Side-chain replacements in a nanobody against a DUF3126 protein

The target is a DUF3126 domain-containing protein from Hyphomicrobiales.

Target sequence: MTHELYRVIRLLERERIHYRLDRHRDDSIMVTATLVGERIEIDVFEDGHIEYSRFRGSEDVEDDVALLEALFREEGKE

Starting nanobody binder, numbered sequentially rather than by an antibody scheme: EVKLVESGGGLVQPGGSLRLSCAASGFTYSTLFMGWYRQTPGKQRDLVADIFLNGATNYGDSVKGRFTISRDNTKNTVYLQMNSLKPEDTAVYYCARDVLGGRGLRTYWGQGTQVTVSS

Nothing here is measured in a laboratory: all structures and outcomes are computed predictions.

Problem. Classify the binder mutant with Leu105Ile and Tyr108Phe, both in CDR3, as affinity-enhancing, affinity-reducing or neutral.

Solution. Affinity-reducing, by prediction, so the starting design stays. Binder Leu105 rests against Leu35 on a target strand, while binder Tyr108 has no lasting contact. The mutant cannot be placed reliably on the target. Isoleucine's earlier branch may fit poorly, but either replacement could be responsible.

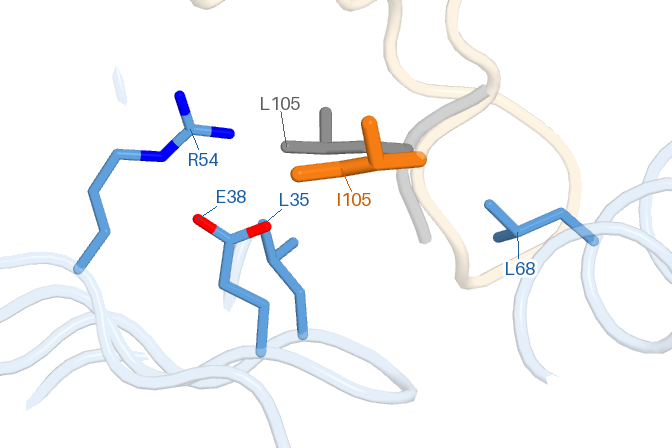
Leu105Ile overlaid on the earlier pose, with the old side chain gray, the new one orange, and target Leu35, Glu38, Arg54 and Leu68 blue. The close-ups each come from a single predicted structure, whose polar contacts are dashed; the text follows the consensus of the predictions, so the two can differ.

Problem. Does Phe52Trp, in CDR2, push the binder's affinity up or down?

Solution. Down, in the model. Binder Phe52 lies against the target's strand residues Ile42 and Tyr52, and with tryptophan no dependable pose emerges. The larger double ring may crowd this hydrophobic patch.

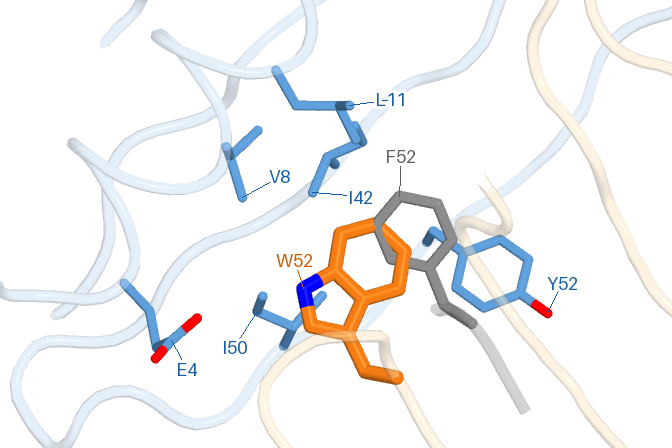
Phe52Trp with target Leu11, Ile42, Ile50 and Tyr52.

Problem. Does Ser30Met, in the binder's CDR1, tend to improve or spoil binding?

Solution. It is predicted to spoil it badly. Binder Ser30 hydrogen-bonds to Glu15 on a target helix, whereas the mutant's placement is uncertain. Methionine is longer and has no hydroxyl to offer the carboxylate, which may explain the loss.

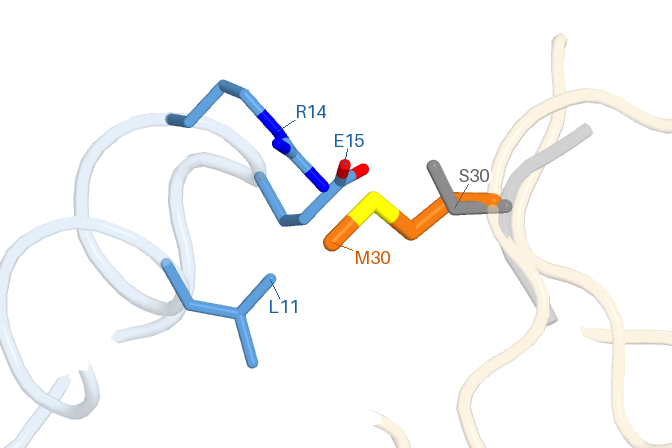
Ser30Met overlaid on the earlier pose, with target Leu11, Arg14 and Glu15.

Problem. Is the CDR2 mutant Phe52Ile a stronger binder?

Solution. No, it is predicted to be much weaker. Phenylalanine's fit against target Ile42 and Tyr52 gives way to an unsettled pose. Since isoleucine and tryptophan both do worse, hydrophobicity alone seems insufficient, and the site probably prefers a flat ring of phenylalanine's size.

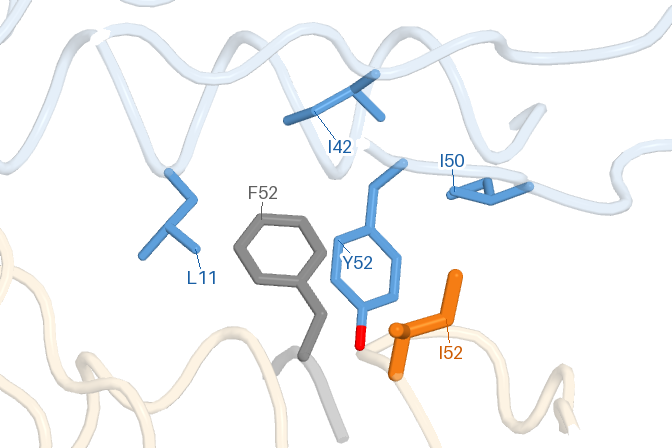
Phe52Ile with target Leu11, Ile42, Ile50 and Tyr52.

Problem. Does the binder replacement Ser30Gly improve complementarity at the interface?

Solution. No, modelled binding worsens. Glycine removes the hydroxyl that bonds to target Glu15, and no reliable pose is found. Glycine cannot crowd anything, so the missing hydrogen bond or a more flexible loop is the likelier cause.

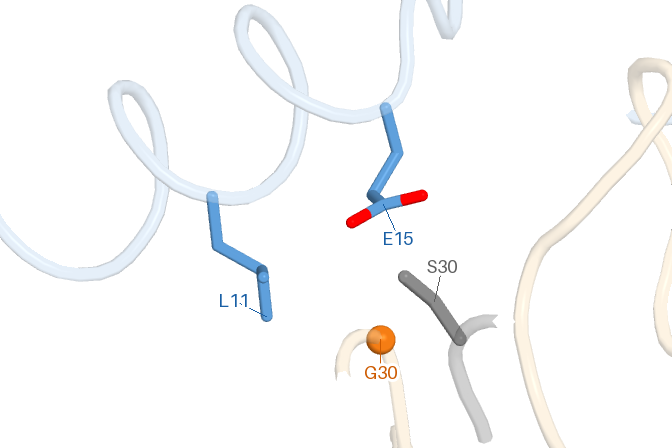
Ser30Gly with target Leu11 and Glu15.

Problem. Does Gly101Arg, in the binder's CDR3, damage the interface?

Solution. No, it is expected to benefit binding, and this mutant becomes the best design so far. Binder Gly101 only grazes Phe72 and Glu75 on a target helix. Arginine reaches that glutamate and forms a salt bridge. Binder Arg106 loses its contact with target Phe72, but the new charge pair apparently outweighs this.

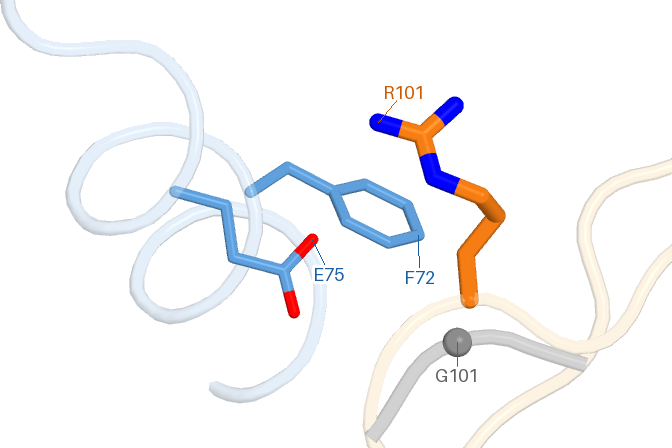
Gly101Arg with target Phe72 and Glu75.

Problem. With Arg101 now in the binder, classify the CDR3 replacement Leu105His as affinity-enhancing, affinity-reducing or neutral.

Solution. Strongly affinity-reducing, by prediction. Binder Leu105 makes a nonpolar contact with target Leu35, and the histidine mutant has no trustworthy placement. A polar ring is probably a poor partner for that aliphatic side chain.

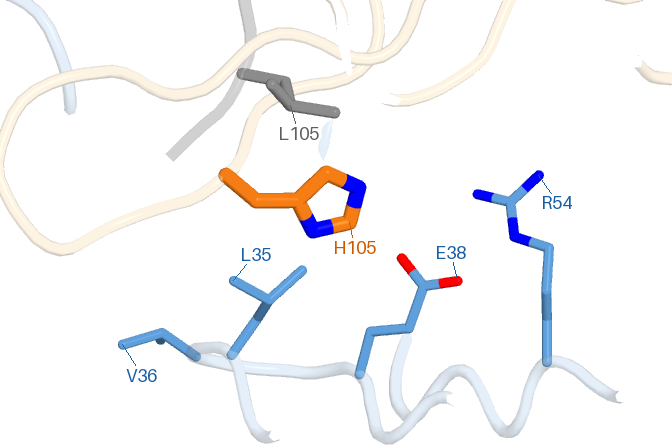
Leu105His with target Leu35, Val36, Glu38 and Arg54.

Problem. Does Gly104Tyr, in CDR3, move the binder's affinity up or down?

Solution. Neither direction, the prediction suggests, so glycine stays. Binder Gly104 brushes target Leu35 and Val36, while tyrosine settles against the target's helical Leu68, Leu71 and Phe72. The added packing brings no clear gain, perhaps because the loop pays a cost to accommodate the ring.

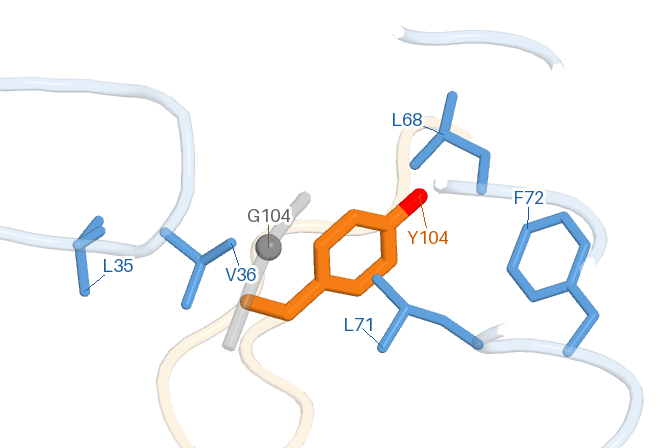
Gly104Tyr with target Leu35, Val36, Leu68, Leu71 and Phe72.

Problem. Is Asp98Ser, in the binder's CDR3, likely to improve or spoil binding?

Solution. It tends to spoil it in the model. Binder Asp98 forms a salt bridge with Arg54 on a target strand, and serine scarcely reaches that arginine. The negative charge appears to supply something a small neutral hydroxyl cannot.

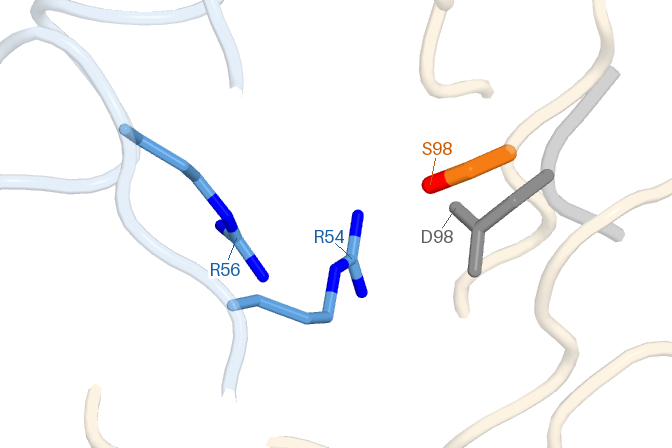
Asp98Ser with target Arg54 and Arg56.

Problem. Is the mutant with Ser30Asn and Phe33Gln, both in CDR1, a stronger binder?

Solution. No, its computed binding is far weaker. Beforehand, binder Ser30 bonds to target Glu15, and binder Phe33 covers target Ile40, Tyr52 and Arg54. Afterwards the pose is uncertain. Trading a broad aromatic face for a polar amide could be costly, but its effect cannot be separated from that of changing the serine.

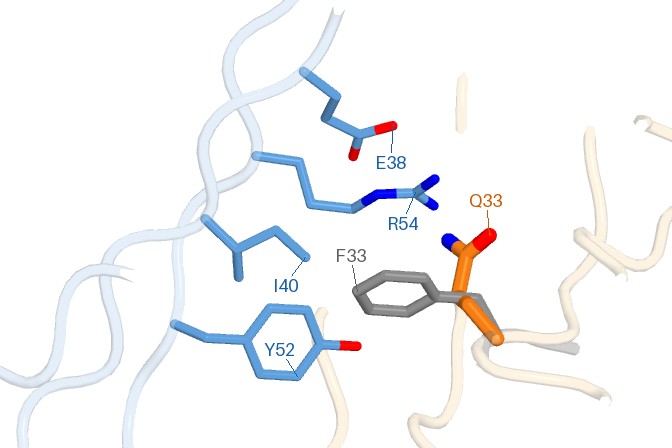
Phe33Gln overlaid on the earlier pose, with target Glu38, Ile40, Tyr52 and Arg54.

Problem. Does Asn54Ala, in the binder's CDR2, improve complementarity with the target?

Solution. Yes, predicted binding improves, and Ala54 joins Arg101 in the best design so far. Binder Asn54 hydrogen-bonds to target Glu4 in the starting design, but by this stage only skims target Glu4, Val8, Leu11 and Ile50. Alanine lightly touches the last two. The pose shifts, and binder Asn58 gains two hydrogen bonds with target Tyr52, involving backbone atoms. A small nonpolar residue may let CDR2 sit better along the target strand.

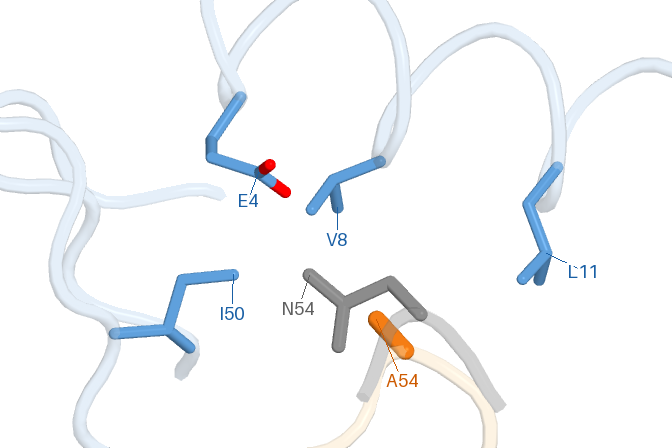
Asn54Ala with target Glu4, Val8, Leu11 and Ile50.

Problem. Does the binder replacement Ser30Ile damage the interface?

Solution. Yes, binding is expected to suffer. Isoleucine leans on target Glu15 but cannot make serine's hydrogen bond, and binder Asn58 loses both new bonds to target Tyr52. Methionine, glycine and isoleucine differ widely in size, so their shared lack of a hydroxyl is the simplest explanation.

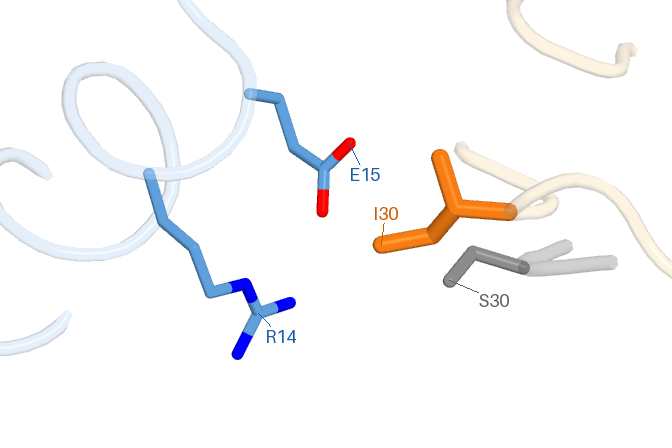
Ser30Ile with target Arg14 and Glu15.

Problem. Classify the binder mutant with Phe33Ile in CDR1 and Asp50Glu in CDR2 as affinity-enhancing, affinity-reducing or neutral.

Solution. Sharply affinity-reducing, as computed. Binder Phe33 lies over target Ile40, Tyr52 and Arg54, while binder Asp50 touches and hydrogen-bonds to that tyrosine and forms a salt bridge with that arginine. The mutant finds no convincing pose. Glutamate keeps the charge but reaches farther, and isoleucine gives up the ring, so either could upset this shared site.

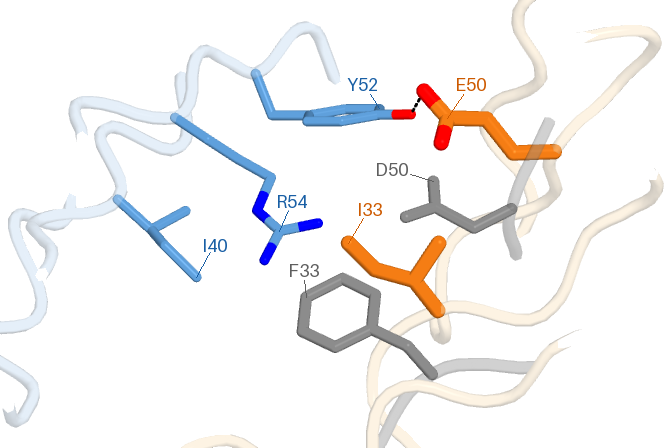
Phe33Ile and Asp50Glu with target Ile40, Tyr52 and Arg54.

Problem. Do Asn58Gly in CDR2 and Arg103Asp in CDR3 together push the binder's affinity up or down?

Solution. Far down, by prediction. The pose shifts, and binder Gly58 keeps one backbone hydrogen bond to target Tyr52 but loses asparagine's other bond and its packing. Binder Asp103 retains arginine's backbone pairing with target Val36 and adds packing there. The lost amide, the charge reversal or both may be to blame.

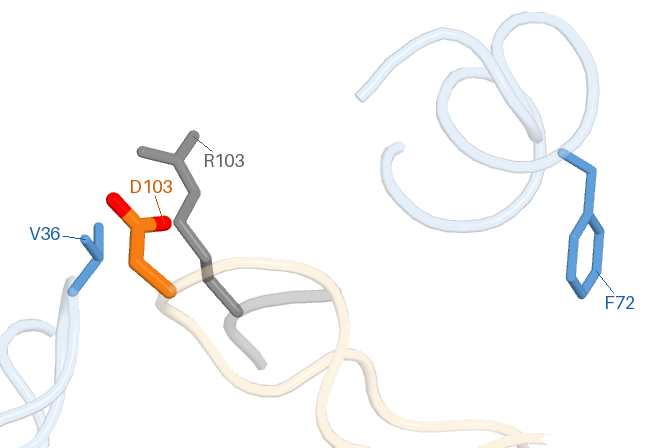
Arg103Asp with target Val36 and Phe72.

Problem. Do the binder replacements Thr57Tyr in CDR2 and Gly104Ser in CDR3 tend to improve or spoil binding?

Solution. They are predicted to spoil it. Tyrosine, like the threonine before it, makes only glancing contact with target Tyr52. Serine rests against target Val36, which glycine merely brushes. These contacts do not explain the decline, and neither replacement is tested alone.

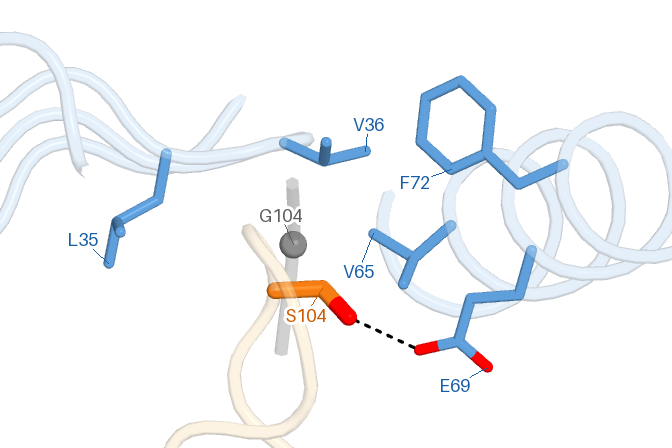
Gly104Ser with target Leu35, Val36, Val65, Glu69 and Phe72.

Problem. Is the CDR1 mutant Tyr29Asp a stronger binder?

Solution. No, it is modelled as weaker. Neither side chain holds a steady contact with the target, yet binder Asn58 loses a backbone hydrogen bond to target Tyr52. The effect looks indirect, perhaps because the binder's tyrosine helps to shape its loop.

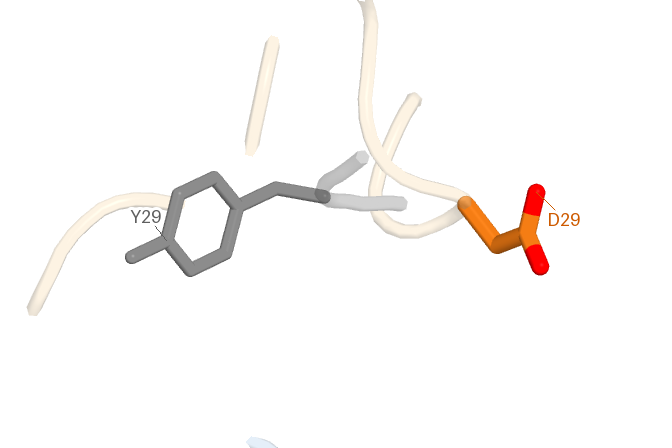
Tyr29Asp with the earlier binder overlaid on the new pose and no target residue near enough to draw.

Problem. Does Gly104Ala, in the binder's CDR3, improve complementarity at the interface?

Solution. No, predicted binding is essentially unchanged, and the replacement is not kept. Glycine lightly touches target Leu35 and Val36, and alanine just grazes the valine. The extra methyl group seems to be tolerated without adding useful packing.

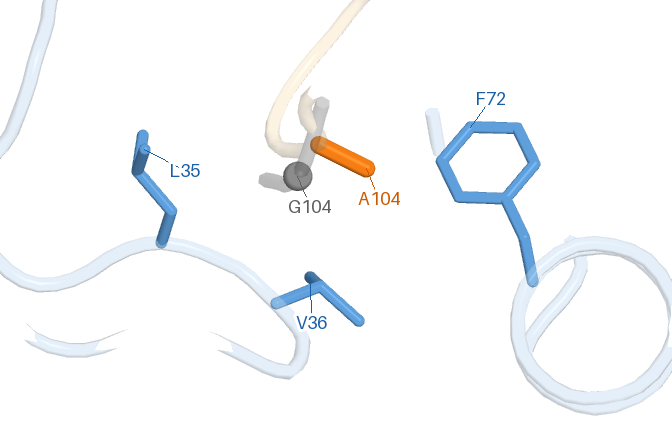
Gly104Ala with target Leu35, Val36 and Phe72.

Problem. Does combining Gly55Asp in the binder's CDR2 with Gly104Ala damage the interface?

Solution. No, it is expected to benefit binding, and both replacements are kept. Binder position 55 has no steady target contact before or after, and binder Ala104 only skims target Leu35, Val36, Leu68 and Leu71. The pose shifts, however, bringing binder Phe52 against target Ile50 and binder Ala54 against target Glu4 and Ile50. Since Gly104Ala alone is neutral, Gly55Asp appears to matter, by itself or with the alanine, possibly by reshaping CDR2.

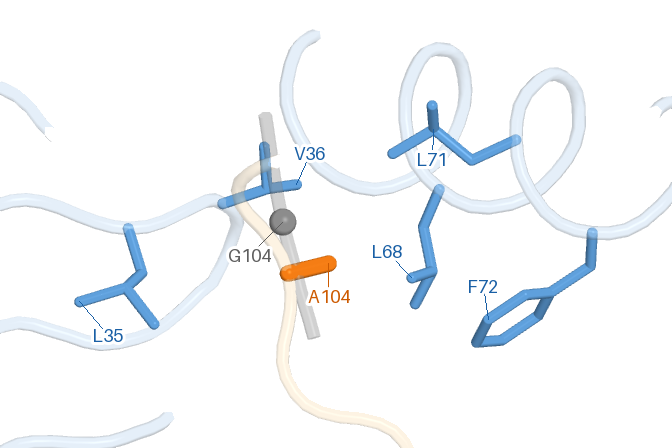
Gly104Ala in the double mutant, with target Leu35, Val36, Leu68, Leu71 and Phe72.

The best design overall carries Asn54Ala, Gly55Asp, Gly101Arg and Gly104Ala. It is predicted to bind far better than the starting design, and its interface is modelled with confidence.

Final sequence: EVKLVESGGGLVQPGGSLRLSCAASGFTYSTLFMGWYRQTPGKQRDLVADIFLADATNYGDSVKGRFTISRDNTKNTVYLQMNSLKPEDTAVYYCARDVLRGRALRTYWGQGTQVTVSS

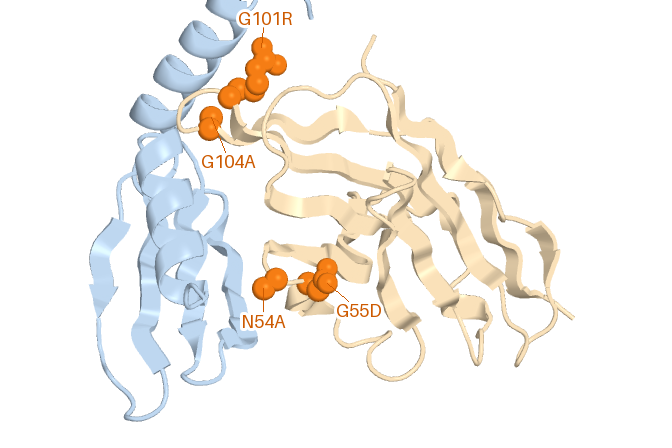
The final complex, with the target pale blue, the binder pale orange and the side chains that differ from the start as orange spheres.

The predictions favor a binder that covers the target's strands with aromatic rings and meets their arginines with acids. Binder Phe33 lies over target Ile40, Tyr52 and Arg54, and binder Phe52 over target Ile42, Ile50 and Tyr52. Binder Asp50 and Asp98 both pair with target Arg54, and the latter also reaches target Arg56 in the final design. Binder Asn58 adds hydrogen bonds to target Tyr52. The case for binder Phe33, Asp50 and Asn58 is less direct, since each is changed only in double mutants.

Around this core, the predictions favor binder Ser30 for its hydrogen bond to target Glu15, binder Leu105 against target Leu35, and binder Arg101 opposite target Glu75. In CDR2 they prefer a small Ala54, along with Asp55, which is tested only together with Ala104. Binder position 104 accepts alanine or tyrosine with little effect from either alone.

The binder replacements to avoid, by these predictions, are those that remove the hydroxyl at 30, enlarge or remove the ring at 52, neutralize the acid at 98, or put histidine at 105. Binder Tyr29 is also worth keeping over aspartate, even though it makes no steady contact with the target.